Designing a nanobody against a Syntrophomonas Se/S carrier-like protein

The starting design is a nanobody (VHH) with this sequence: DVQLQASGGGSVQAGGSLRLSCVASQNIDSLNFMGWYRQVPGSQRERVALIGKGFTINAGSVEGRFTISRDNAKNSIYLQMNNLKPEDSAVYYCRANAFGQYWGQGTQVTVSS

It sits across helices and strands of a putative Se/S carrier protein-like domain-containing protein from Syntrophomonas. The target sequence, possibly a single domain, is: MSNELLRSNNYALLTFASTSHALKAEKLLKSRQADFLVIPTLREISTSCGLSIKIAPANLLDYYNYLSGNKVLIEGTYQVAKEGKKNRVEQIQV

Every structure and binding outcome here is computed, and none comes from measurement. Residues are numbered sequentially along each chain, without an antibody scheme.

The binder's F33 in CDR1 and L50, F55 and I57 in CDR2 gather around L61 on a target helix. In CDR3, binder F99 lies on the target's strands, and the G100 backbone hydrogen-bonds to target E90. Binder N32 hydrogen-bonds to target Q79. Each mutant is made from and compared with the reference, the best design so far.

Binder L50 rests against target L61. What does the larger, aromatic side chain of L50F do?

Result: Predicted affinity falls, and no reliable pose emerges. The space beside target L61 may not suit a rigid ring.

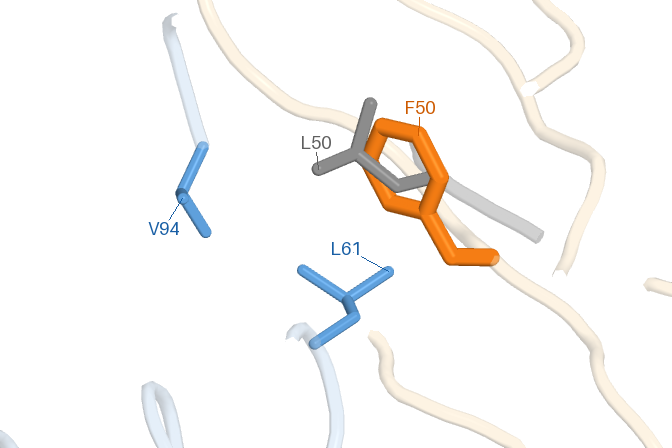
L50F near target L61 and V94, with the old side chain gray, the new one orange and target residues blue. Each close-up shows one of several predicted models, with close polar atoms joined by dashes; the discussion ignores those that don't recur across predictions.

Binder F33, L50 and F55 all touch target L61, with F33 also reaching target I92 and F55 target D62 and N65. How do F33Y, L50F and F55L fare together?

Result: The predicted effect is strongly negative, and the binder's placement is uncertain. Since L50F alone costs less, altering the two phenylalanines probably disturbs the hydrophobic cluster further.

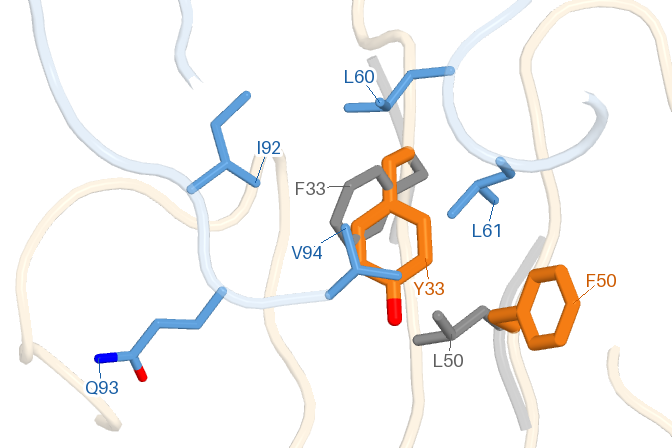
F33Y and L50F, laid onto the reference pose, near target L61 and I92.

Binder S30 in CDR1 has no steady contact, while L50 and F55 share target L61. What follows from S30D, L50M and F55Y?

Result: Predicted affinity rises, and this mutant becomes the reference. D30 finds no steady partner, M50 keeps target L61, and Y55 touches target L61 and D62 while hydrogen-bonding to the target's A58 backbone. The binder's backbone gains a bond from A98 to target Q79 and loses the one to target E90. Flexible methionine and the tyrosine hydroxyl may both help, though neither is tested alone.

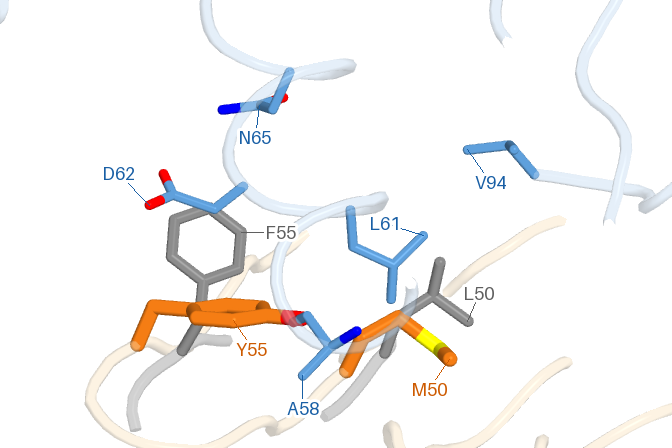
F55Y and L50M with target A58, L61, D62 and N65.

Binder A98 in CDR3 bonds to target Q79 through its backbone. What happens with A98Y?

Result: The predicted effect is negative. Y98 leans on target Q79, but the pose shifts. Despite some new contacts, binder F33 leaves target L61 and Y55 loses its bond to target A58, which may outweigh the gains.

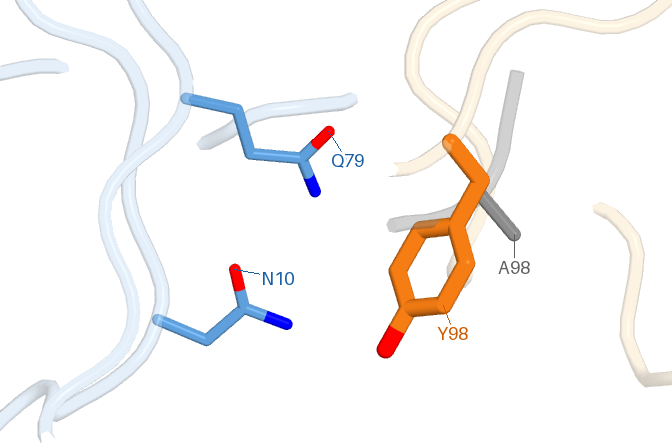
A98Y beside target N10 and Q79.

Binder K53 and T56 in CDR2 lack steady contacts. What if K53R and T56A accompany A98Y, next to target Q79?

Result: Predicted affinity falls. In a shifted pose, R53 forms a backbone-to-backbone bond with target A58, and Y98 bonds to target N10. These apparently fail to offset binder N32 leaving target P57 and A58, and Y55 losing its hydrogen bond.

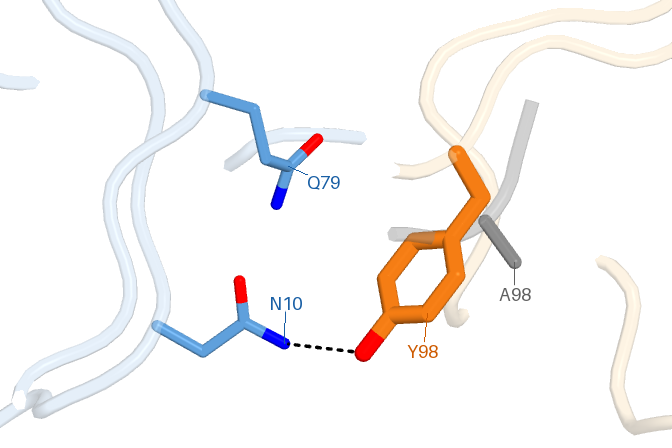
A98Y with target N10 and Q79.

Binder N97 in CDR3, like A98, hydrogen-bonds to target Q79, while K53 has no steady partner. What comes of K53R, N97Q and A98Y?

Result: Predicted affinity rises sharply, and all three changes enter the reference. The pose shifts, with R53 bonding to target A58, Y98 to target N10, and Q97 resting on target I92. Binder N32 now touches target L60 and bonds to target Q79. This differs from the previous mutant only in having Q97 and keeping T56, so the longer glutamine plausibly makes the shifted pose fit, although T56 could contribute.

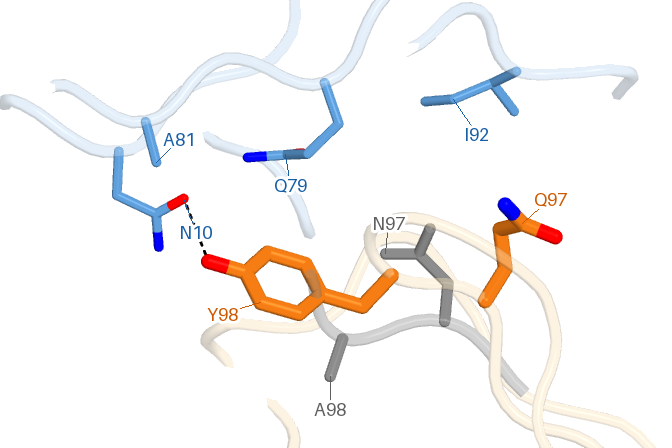
A98Y and N97Q with target N10, Q79, A81 and I92.

Binder R53 holds target A58, Y55 lies along the target helix, and F99 covers target Q79, V80, A81, R88 and E90. Where do R53L, Y55F and F99E lead?

Result: The predicted effect is strongly negative, with no dependable pose. Putting a negative charge near target E90 in place of a broad ring is a likely cause, but the other changes may share the blame.

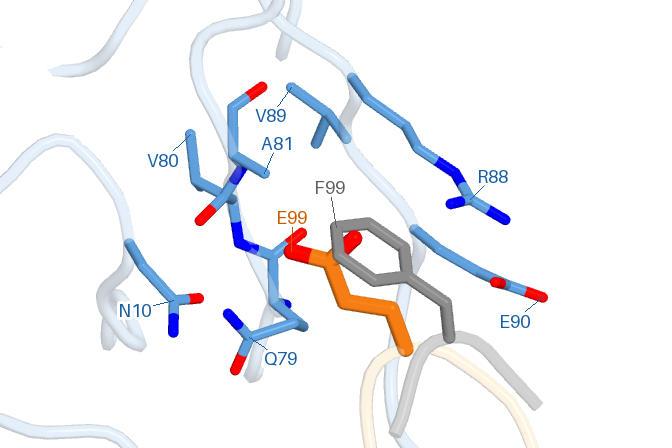
F99E, laid onto the reference pose, near target A81, R88 and E90.

In CDR2, binder I51 grazes target L61 and G52 grazes target A58 and L61, while Y98 in CDR3 engages target N10 and Q79. What about I51P, G52A and Y98H?

Result: Predicted affinity falls. H98 only brushes target Q79 and E90, P51 still grazes target L61, and A52 has no steady contact. Binder N32 and R53 lose their hydrogen bonds. Histidine may be too short, and proline or alanine may distort CDR2.

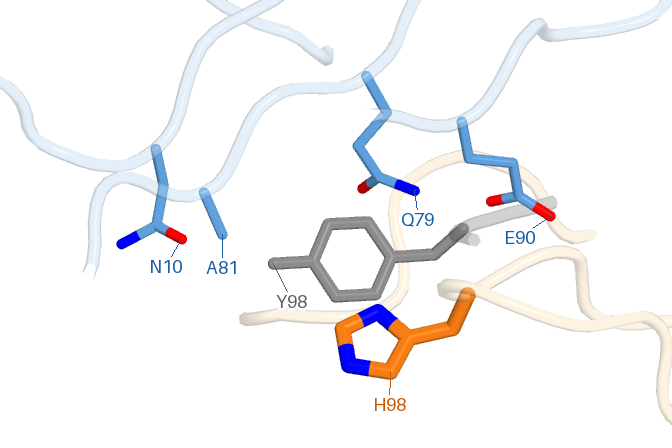
Y98H with target N10, Q79, A81 and E90.

Binder D29 in CDR1 skims target A58, R53 bonds to that residue, and N32 meets target L60 and Q79. How does the design respond to D29T, N32G and R53K?

Result: A large fall in predicted affinity follows, and the pose is unresolved. Glycine removes the amide at binder position 32, and lysine had no steady contact at 53 earlier, so either could be responsible.

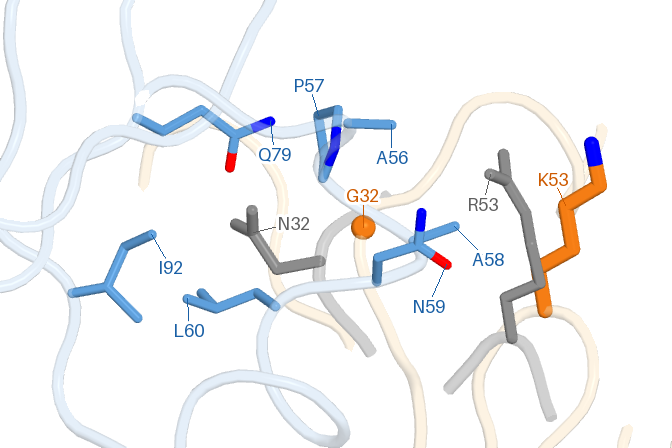
N32G and R53K near target A58, L60 and Q79.

Binder D29 lightly touches target A58, I57 meets target L61, and F99 spans the strands. What is the effect of D29I, I57L and F99D?

Result: The predicted effect is strongly negative, leaving no trustworthy pose. An acid again replaces F99, which suggests that the strands favor a ring, though neither mutant isolates that change.

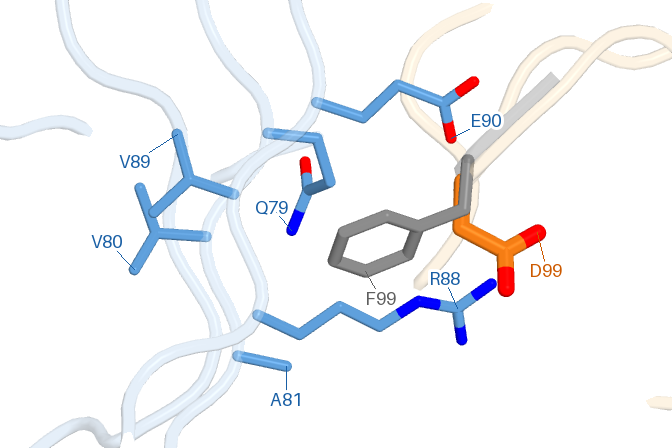
F99D, laid onto the reference pose, near target Q79, A81, R88 and E90.

Binder D30 brushes target P57, Y55 touches target L61, D62 and N65, and Y98 meets target N10 and Q79. What do D30S, Y55W and Y98W bring?

Result: Predicted affinity falls steeply, and the binder cannot be placed with confidence. Tryptophan may be too bulky at one or both sites, and it lacks tyrosine's hydroxyl.

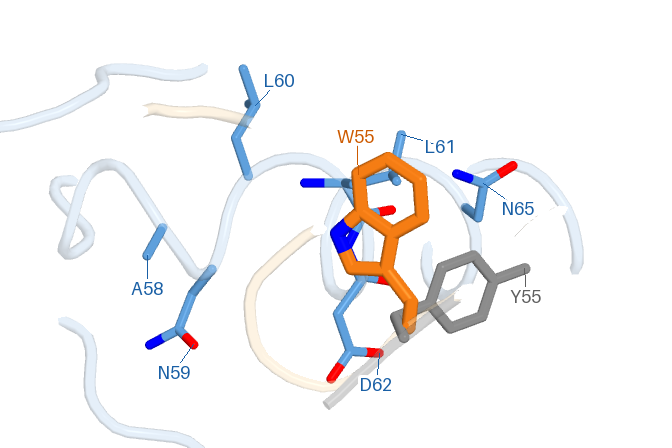
Y55W, laid onto the reference pose, near target L61, D62 and N65.

Binder N32 touches target L60 and bonds to target Q79. What does N32W do alone?

Result: Its predicted effect is negative. W32 spreads over target Y11, A12, P57, L60, Q79 and I92, yet the hydrogen bonds from binder positions 32, 53 and 98 vanish. Broader contact seems a poor trade for these polar links.

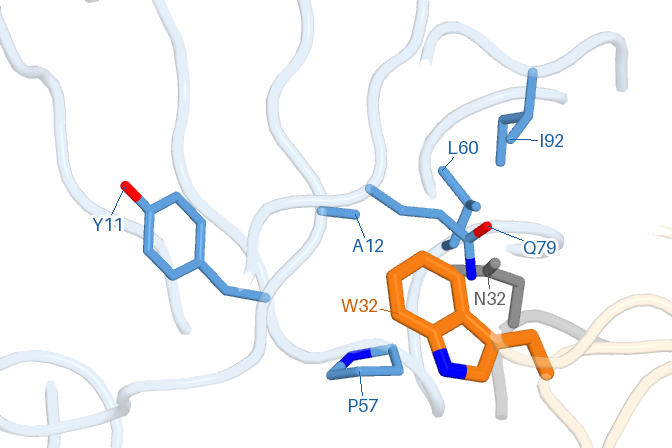
N32W among target Y11, A12, P57, L60, Q79 and I92.

Binder I51 grazes target L61, while the backbones of R53 and G100 bond to target A58 and E90 respectively. How do I51M, R53F and G100S turn out?

Result: Predicted affinity falls a long way, and the pose moves. M51 still only grazes target L61, F53 touches target P57 and A58 without the backbone bond, and S100 bonds to target R88. Binder N32 loses target L60 and Q79, so the loops may no longer line up with their partners.

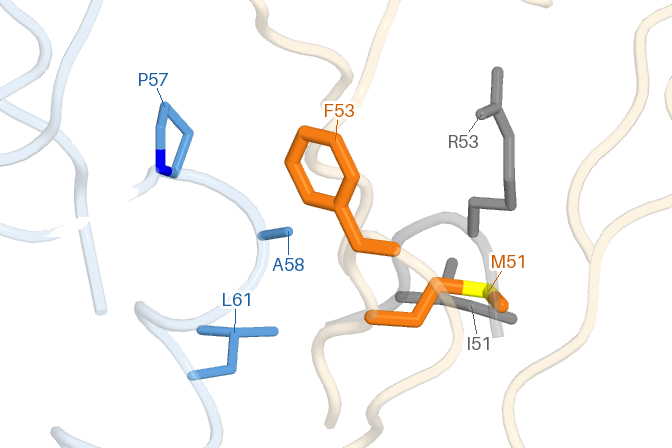
R53F and I51M near target P57, A58 and L61, with the old binder laid onto the new pose.

Binder R53 lies against target A58 and bonds to it backbone to backbone. What happens with the shorter side chain of R53N?

Result: The predicted effect is negative. N53 hardly reaches target A58, and binder N32 and Y98 lose their hydrogen bonds, although Y55 gains one to target N65. Arginine's side chain probably helps position the backbone.

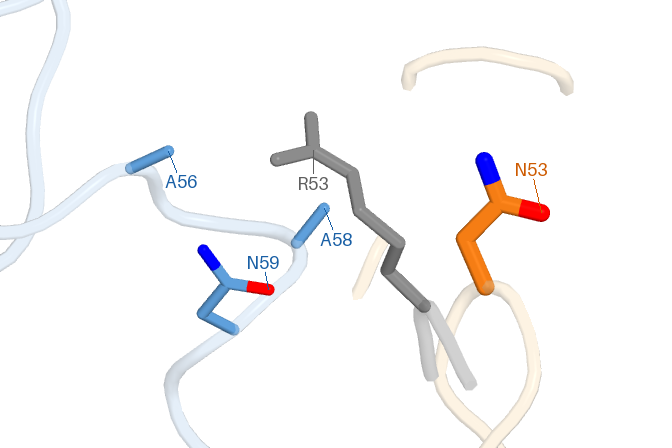
R53N beside target A56, A58 and N59.

Binder N58 in CDR2 has no steady contact with the target. What does N58L do?

Result: Predicted affinity rises, and L58 joins the reference, still without a steady contact. Elsewhere, binder D29 settles on target A58, the D30 backbone bonds to target N10, and R53 bonds to target N59, while I57 leaves target L61. Contacts at the changed position do not explain the gain, which may come from altered loop shape.

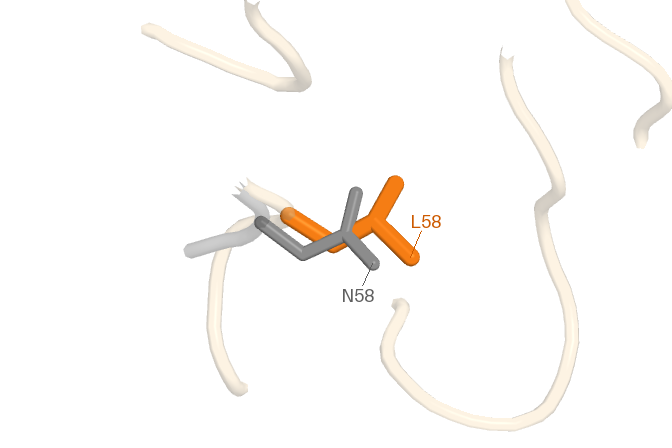
N58L on the binder, with no target residue close enough to draw.

Binder R53 now touches and hydrogen-bonds to both target A58 and N59. What comes of R53F alone?

Result: The predicted effect is strongly negative, and no convincing pose remains. Phenylalanine's side chain cannot donate arginine's hydrogen bonds, which probably matters here.

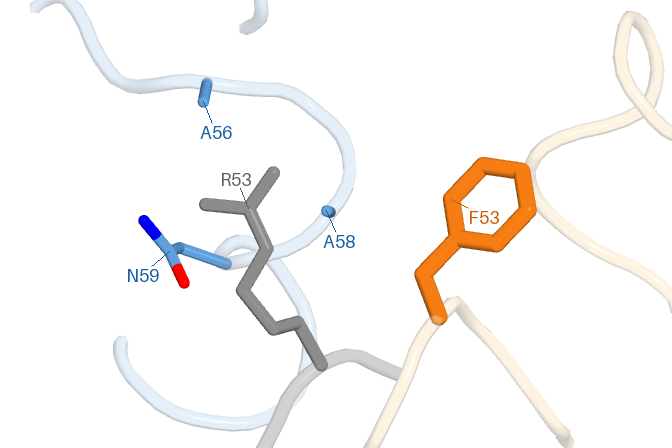
R53F beside target A56, A58 and N59.

The best design overall carries S30D, L50M, K53R, F55Y, N58L, N97Q and A98Y. Its modelled interface is confident, and its predicted affinity is far above that of the start. Its sequence is: DVQLQASGGGSVQAGGSLRLSCVASQNIDDLNFMGWYRQVPGSQRERVAMIGRGYTILAGSVEGRFTISRDNAKNSIYLQMNNLKPEDSAVYYCRAQYFGQYWGQGTQVTVSS

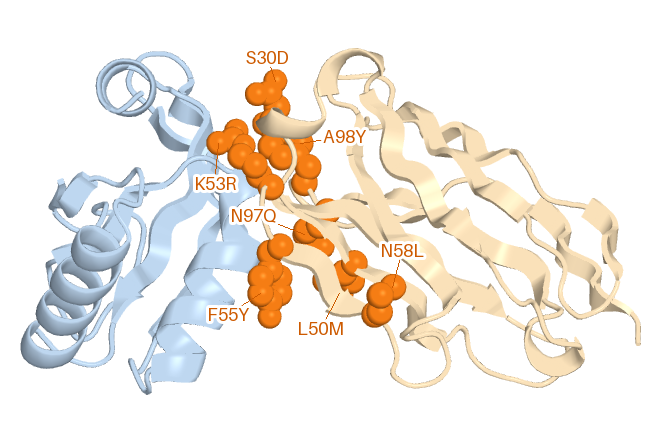
The final complex, with the target pale blue, the binder pale orange and side chains that differ from the start as orange spheres.

What, then, does this target want from a binder? The predictions favor a hydrophobic cluster of binder F33, M50 and Y55 around target L61, and the ring of F99 across the strands. Around these they favor well-placed polar links: binder N32 to target Q79, Y98 to target N10, R53 to target A58 and N59, and the G100 backbone to target E90. Tyrosine at binder position 98 is favored only in the company of R53 and Q97, the latter reaching target I92, and leucine at binder position 58 appears to help indirectly.

The predictions disfavor phenylalanine at binder positions 50 and 53, asparagine at 53 and tryptophan at 32. Less certainly, because the changes come in groups, they argue against acids at binder position 99 and tryptophan at 55 or 98.